# A minibinder on the helices and strand of a bacterial dehydratase

The surface covered by this binder lay on a putative pterin-4-alpha-carbinolamine dehydratase from bacteria. It combined a helical face, a neighbouring beta strand and the loops around them, with aromatic and aliphatic side chains scattered among polar and acidic ones.

The target had this sequence: MKPSTKLSPSEIAERLKSLPGWRLENGAILREYTTDGWPTTLMLVNAIGFFAEAADHHPDLAISWGKVQVKLWTHSAGGITASDVELAQLIERTALWRPQAGSSALRGTTKKFVGS

The starting design, a minibinder of 90 residues, had this one: GLTVRVERFENAAGDIVTIYTYEYPADDDEESRRAALDAFMLTNEQMERRFGKKDASARISFDDRRAVRPSGEEYILRRLRLEITERRRR

A model of the two together, with the target as the first chain:
């Protein structure tokens, strides 16, 4: 089994260029999503939990009415690893996903739902 | 196996905090799935009672640590922590 390798600050900065909205803070990468209330917040938390279980890599989550904060770091490495970045990428491309207006067969929600 | 503990207290800000802690061997697939399912279902149940309210929040986190079985074998003990905070209304 290959051990997780802590990324250097320059490697983290490079990886974050492709993750708008994610920031480095106190040895972790963080993202905050807004929602239109508890039902959407809980749907997003459960979706993130699904990905975390499938990946066997789990973020810390802080939630309140209308907000989900996702915090990723690797305890065993004492810092941020490629696993953290890869899960962040999956979360980012799914949390804000909407059908493309005008070209998708899907109409998409009219609610505020999940926002940036 | 799976150990579940519950703590409830008032923090310095006067909020009511309830902490559910699940502990289990990380390599035990059944216990891992049970803990995750229970924590998410409990979170959903608690927050569903508060739909439309802004006075509650939750934190879900995982922590792994090395542990030793009675046999002397090392393993990873995984801790899933669900913290629910209820702010006092003004």

Every structure here, and every gain, loss or tie in binding, was a computational estimate rather than a measurement. Each design was made from, and compared with, the best one so far, which I'll call the template.

## Ala56Val/Ile60Asn/Arg78Phe

We begin with Ala56Val and Ile60Asn in the binder's third strand, and Arg78Phe in its fourth. The starting design could not be placed reliably on the target, so the old residues had no known partners. Due to these mutations, the predicted interaction was undermined. The variant could not be placed either, leaving no structural explanation and no way to divide the blame.

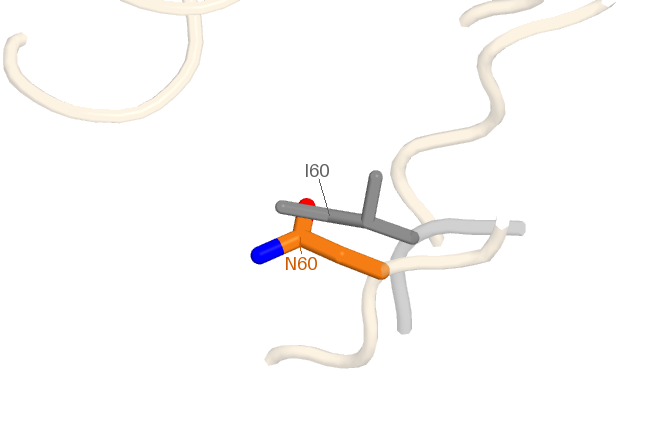
Ile60Asn, with the old binder laid onto the new pose and no target residue near enough to draw; close-ups show old side chains in gray, new ones in orange and target residues in blue. These views use one predicted model apiece and draw its polar contacts as dashes; only those that persist from model to model count as bonds in the text.

## Ser61Ala

Ser61Ala removed a hydroxyl group, whose contacts were unknown, from the binder's third strand. Here the mutation kept predicted binding about steady. The docking remained uncertain, and the starting design stayed as the template.

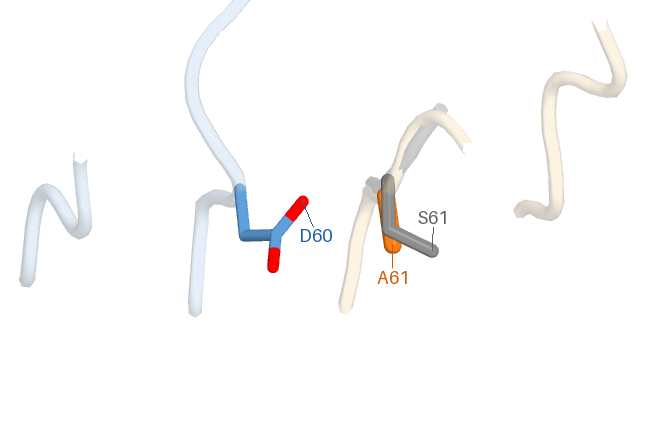
Ser61Ala, shown with the target's Asp60.

## Phe51Asn

Phe51Asn exchanged an aromatic ring in a binder loop, again without assignable partners, for a small amide. As a variant of the template, this was a weaker predicted binder. Losing hydrophobic surface may have mattered, but there was no trustworthy pose to check that against.

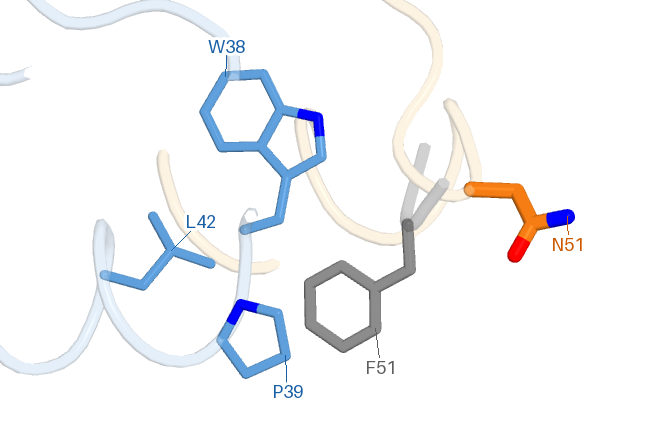
Phe51Asn, with Trp38, Pro39 and Leu42 of the target.

## Arg50Trp/Phe51Arg/Phe62Ser

This design combined Arg50Trp in the binder's first helix, Phe51Arg in the following loop and Phe62Ser in the third strand. What the old residues touched was unresolved. In this variant, the modelled bond with the target was about as strong as in the template. Its placement was still doubtful, and the tie could have concealed opposing effects. The mutations were not kept.

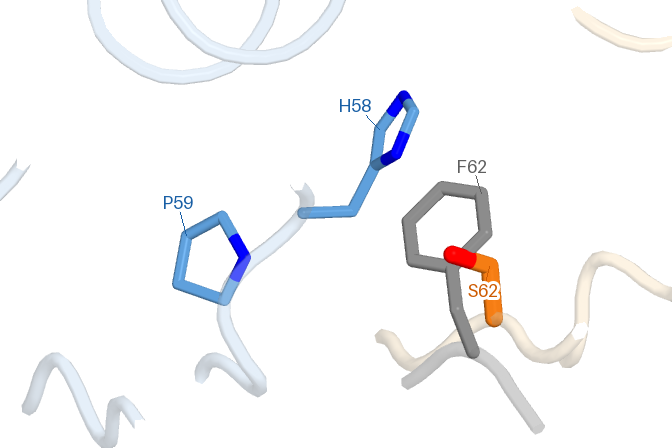
Phe62Ser, with the target's His58 and Pro59.

## Ala36Met

Ala36Met put a long, flexible side chain on the binder's first helix, where the alanine had no established contact. When it was introduced, the computed verdict for binding was a large improvement. The binder now took a credible pose, with its Met36 resting against Glu53 of the target. Glutamate has a short hydrocarbon stem beneath its charge, and methionine plausibly reached surface there that alanine could not. This design became the template.

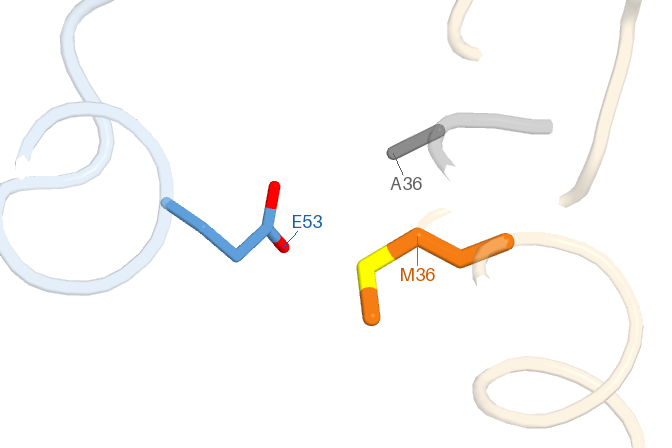
Ala36Met, beside the target's Glu53.

## Met47Trp

Further along that helix, Met47Trp replaced a methionine that lay against the target's Leu42. Due to this mutation, the predicted interaction was severely undermined. The tryptophan met the target's Trp38, Pro39 and Leu42, and new contacts appeared elsewhere on the helix, but binder Phe51 lost its hold on Trp38. The bulky indole may have crowded out its neighbour.

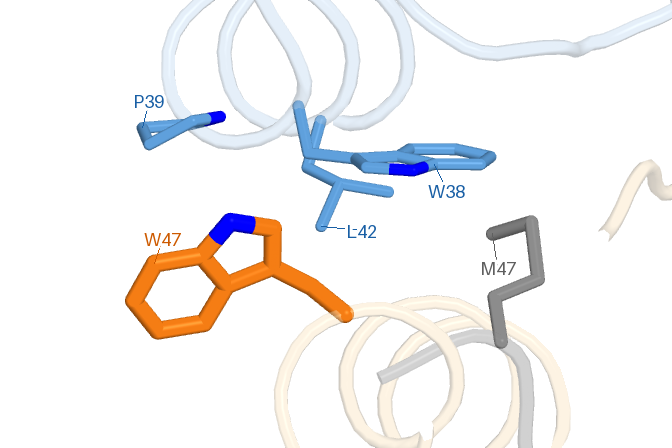
Met47Trp with the target's Trp38, Pro39 and Leu42, the old binder laid onto the new pose.

## Asn44Asp

Asn44Asp altered a binder helix residue that made a hydrogen bond to the target's Asn46. Here the mutation lowered predicted binding sharply, and the complex lost its reliable pose. Aspartate has nearly the shape of asparagine, but it is charged and its side chain cannot donate a hydrogen bond. Either difference could have spoiled the pairing.

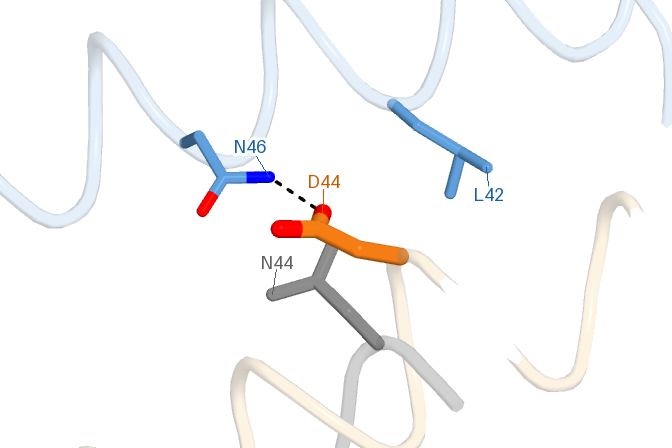
Asn44Asp, with Leu42 and Asn46 of the target.

## Glu48Leu

Glu48Leu made a binder helix position hydrophobic where the glutamate had only grazed the target's Leu42. As a variant of the template, it was expected to bind more weakly. The leucine did settle against Leu42, so the contacts did not explain the loss. Perhaps the position benefited from a polar tip.

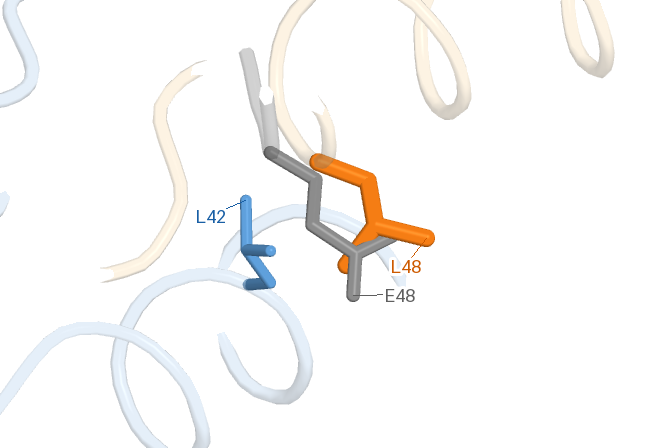
Glu48Leu, next to the target's Leu42.

## Lys53Val/Ile60Leu/Ser61His

Next came Lys53Val in the binder's loop, with Ile60Leu and Ser61His in its third strand. Lys53 and Ser61 had only brushed the target's Trp38 and Asp60, respectively. Ile60 shared a backbone hydrogen bond with target Leu61 and leaned on target Ile63.

In this variant, the computed bond with the target was far weaker than in the template, and no dependable pose remained. Leucine favors strands less than beta-branched isoleucine does, so strand pairing may have suffered, although any of the mutations could have contributed.

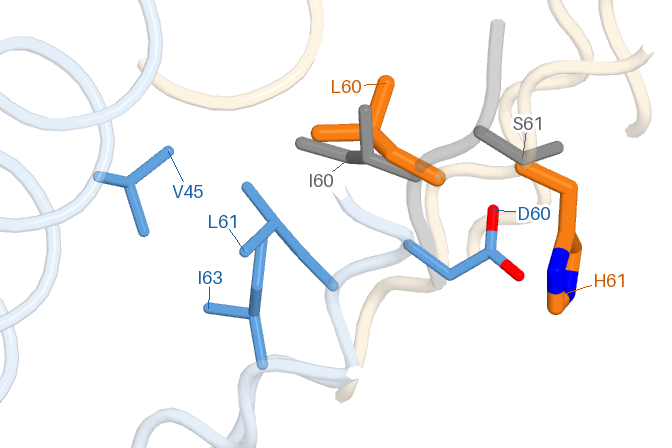
Ile60Leu and Ser61His, with the target's Val45, Asp60, Leu61 and Ile63.

## Lys54Tyr

Lys54Tyr replaced a binder loop lysine that lay against the target's Trp65. With tyrosine introduced, the predicted verdict was a large impairment. The ring found no lasting partner, and the pose shifted. Binder Asn44 traded its hydrogen bond to target Asn46 for one to target Trp38, while binder Met47 moved from target Leu42 to that same tryptophan and binder Phe51 left it. Lysine's long chain suits an aromatic face, and it may have helped hold the binder in register.

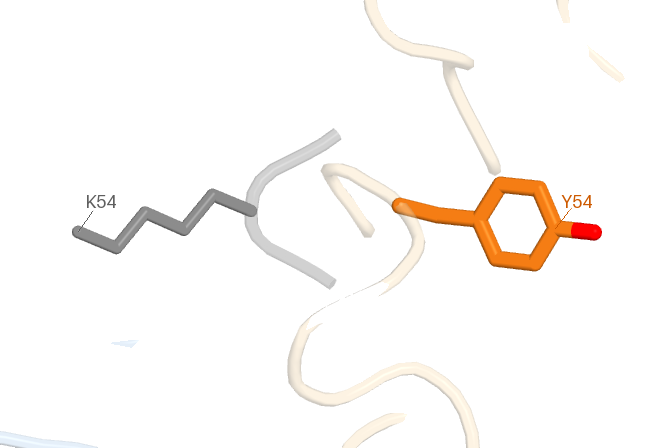
Lys54Tyr, with the old binder laid onto the new pose and no target residue close enough to show.

## Phe40Met/Phe62Tyr/Arg78Met

This design joined Phe40Met in the binder's helix to Phe62Tyr and Arg78Met in its strands. Phe40 had skimmed the target's Glu53. Phe62 and Arg78 both touched target His58, and the arginine also formed a salt bridge with target Asp56.

Due to these mutations, the modelled interaction was weakened. Tyr62 kept the histidine contact, but Met40 had no stable partner, and Met78 hardly reached the histidine. The lost salt bridge was a plausible cause, though it was not tested alone.

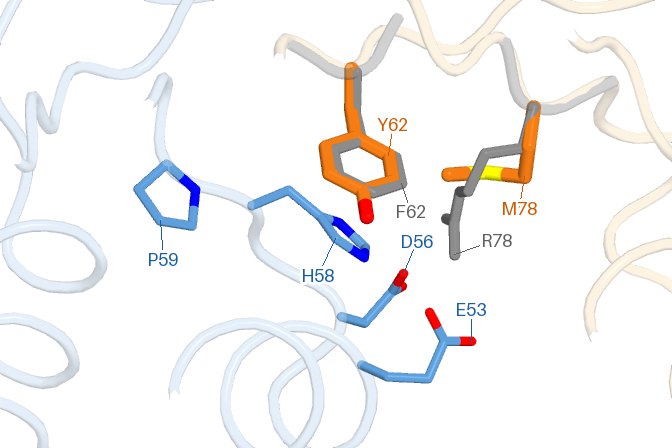
Phe62Tyr and Arg78Met, with the target's Glu53, Asp56, His58 and Pro59.

## Met47Ile

Met47Ile put a branched side chain in place of the binder methionine that rested on target Leu42. Here the mutation lowered predicted binding. Isoleucine touched the target's Trp38 and Leu42, and the helix gained contacts elsewhere, but binder Ile60 parted from target Ile63. Taken with the tryptophan result, this suggested that a slender, flexible chain fitted best at this position.

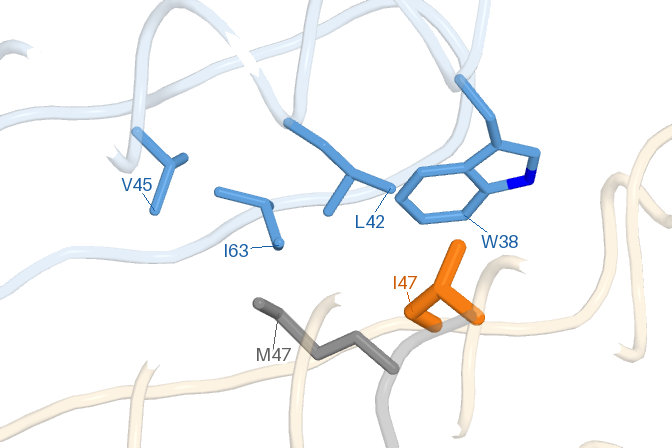
Met47Ile, among the target's Trp38, Leu42, Val45 and Ile63.

## Ala58Ser

Ala58Ser added a hydroxyl to the binder's third strand, where the alanine's backbone was hydrogen-bonded to that of target Ile63. As a variant of the template, this was a far weaker predicted binder, and it could not be docked with confidence. Serine can make the same backbone bond, so the likelier problem was a polar group beside a hydrophobic target side chain.

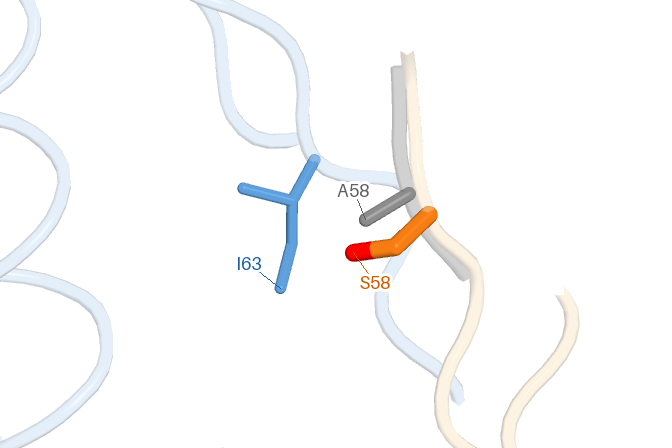
Ala58Ser, with Ile63 of the target.

## Phe51Met

Phe51Met exchanged a rigid ring in the binder's loop for a flexible chain. The ring had contacted the target's Trp38 and Leu42. In this variant, the predicted bond with the target was stronger than in the template.

Met51 kept the Trp38 contact and reached the target's Ile63 and Ser64. Binder Met47 moved from Leu42 to Trp38, and binder Glu48 gained a hydrogen bond to that tryptophan, although binder Ser57 let go of Ser64. A pliable hydrophobic chain probably let this cluster fit together better. The design became the template, now carrying Ala36Met/Phe51Met.

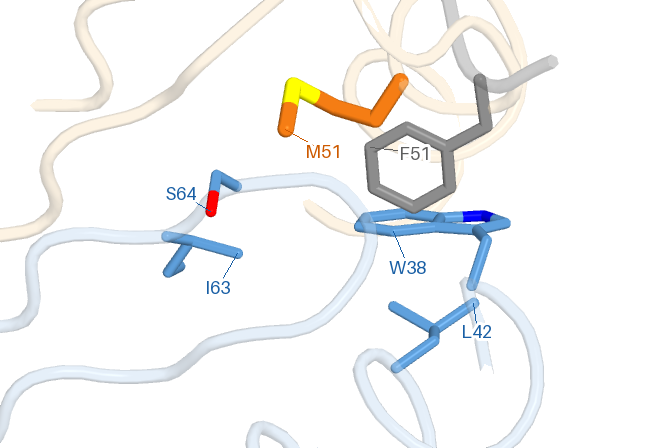
Phe51Met, with the target's Trp38, Leu42, Ile63 and Ser64.

## Asn44Trp/Ala58Met/Asp63Glu

Asn44Trp in the binder's helix came with Ala58Met and Asp63Glu in its third strand. Asn44 had hydrogen-bonded to target Asn46, Ala58 had both paired with and nestled against target Ile63, and Asp63 had just reached target His75.

Once these mutations were introduced, the computed verdict was a severe impairment. Trp44 lay on target Leu42 without the old hydrogen bond, Met58 kept its backbone bond and met target Trp38, and Glu63 stayed marginal. Binder Met47 and Glu48 both lost Trp38. Added bulk may have disrupted the cluster, but no single mutation could be blamed.

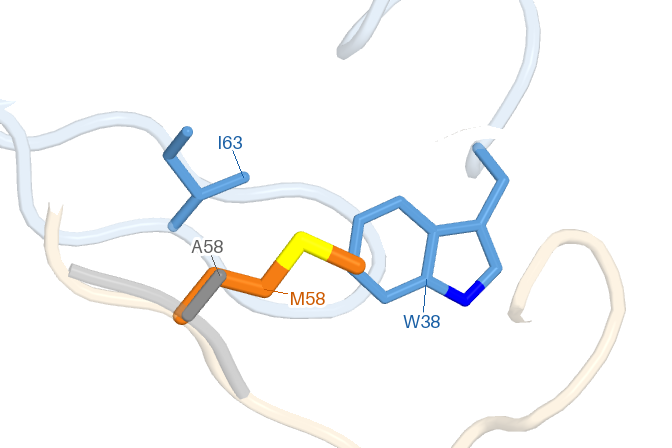
Ala58Met, with Trp38 and Ile63 of the target.

## Phe40Trp/Lys53Ser/Asp63Arg

This design placed Phe40Trp in the binder's helix, Lys53Ser in its loop and Asp63Arg in its third strand. In the template, Phe40 rested on target Glu53, while Lys53 and Asp63 made glancing contact with target Trp65 and His75, respectively.

Due to these mutations, the predicted interaction was reinforced. Trp40 covered target Gly49 and hydrogen-bonded to Glu53, Arg63 lay against His75, and Ser53 remained peripheral. Binder Glu48 also settled onto target Leu42. Glycine leaves room on a helix for a broad ring, and an indole can donate a hydrogen bond that phenylalanine cannot. That was an attractive explanation, but the credit belonged to the set, which was carried forward as the template.

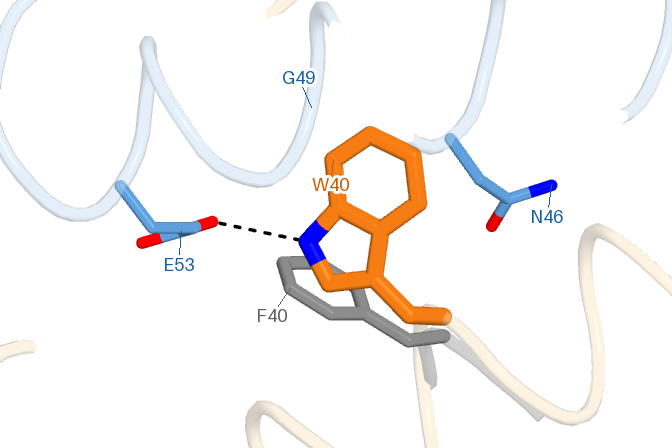
Phe40Trp, with the target's Asn46, Gly49 and Glu53.

## Met51Gln

Met51Gln put a polar chain of similar length where the binder's methionine touched the target's Trp38, Ile63 and Ser64. Here the mutation lowered computed binding. Glutamine retained only Trp38, binder Met47 slipped back to target Leu42, and binder Glu48 lost its contacts with both. As with asparagine earlier, an amide seemed a poor substitute for a hydrophobic group here.

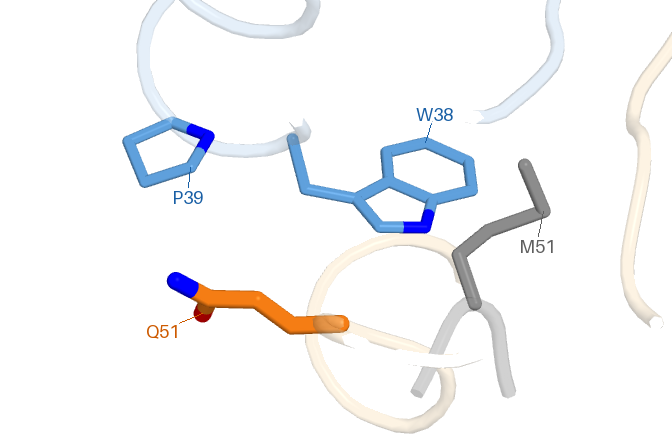
Met51Gln with the target's Trp38 and Pro39, the old binder laid onto the new pose.

## Ser53Phe

Ser53Phe put an aromatic ring in the binder's loop, where serine had lightly touched target Trp65. As a variant of the template, it was predicted to be about equally effective. The phenylalanine made no persistent contact with the target, which probably explained the tie, and the template was unchanged.

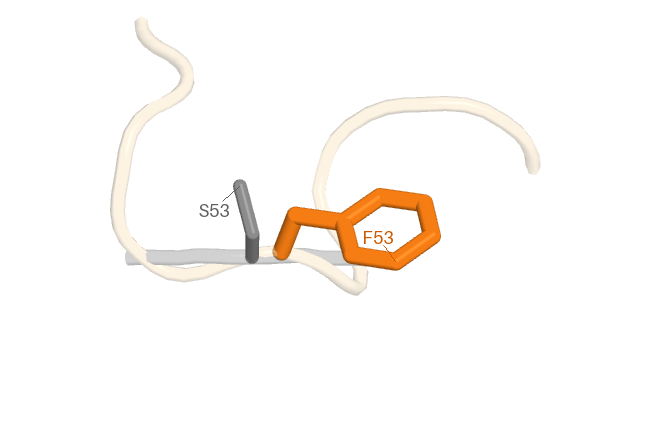
Ser53Phe, with no target residue near enough to be drawn.

## Ala36Met/Phe40Trp/Phe51Met/Lys53Ser/Asp63Arg

The best design of the series carried these mutations together. Its predicted binding ranked far above that of the start, and its interface was modelled with confidence.

Its sequence was: GLTVRVERFENAAGDIVTIYTYEYPADDDEESRRAMLDAWMLTNEQMERRMGSKDASARISFRDRRAVRPSGEEYILRRLRLEITERRRR

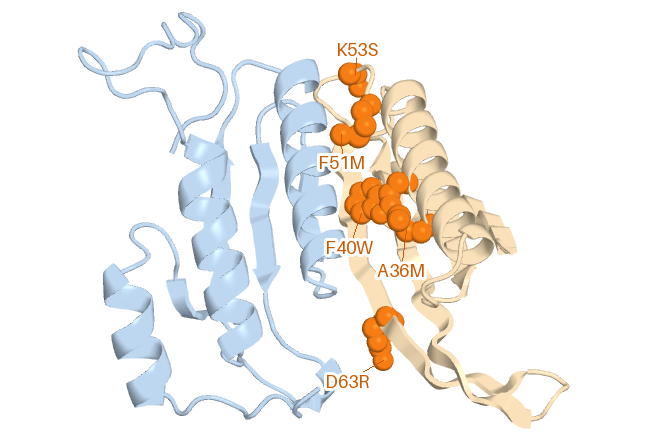
The whole final complex, with the target in pale blue, the binder in pale orange and side chains that differ from the start as orange spheres.

So what did this target want from a binder? Along the binder's helix, the predictions favored methionine at 36 against target Glu53, the only single mutation to give a large gain, and a neutral amide at 44 for target Asn46. Tryptophan at 40, over target Gly49, and arginine at 63, against target His75, were favored as part of a set. Around the target's Trp38, the preference was for flexible methionines at binder positions 47 and 51 and a hydrogen-bonding glutamate at 48, with lysine at 54 lying on target Trp65.

Along the target's strand, the predictions favored backbone pairing through a small binder Ala58 and a beta-branched Ile60. Binder Phe62 and Arg78 covered target His58, and the arginine answered the charge of target Asp56, although binder positions 60, 62 and 78 were only ever changed alongside others. Binder position 53 accepted serine or phenylalanine about equally.

The predictions argued against bulk or branching at binder position 47, amides at 51, a negative charge at 44, leucine at 48, tyrosine at 54 and a hydroxyl at 58. Several of those mutations created new contacts and still lowered predicted binding, so the favored side chains appeared to be those that fitted both the target and their own neighbours.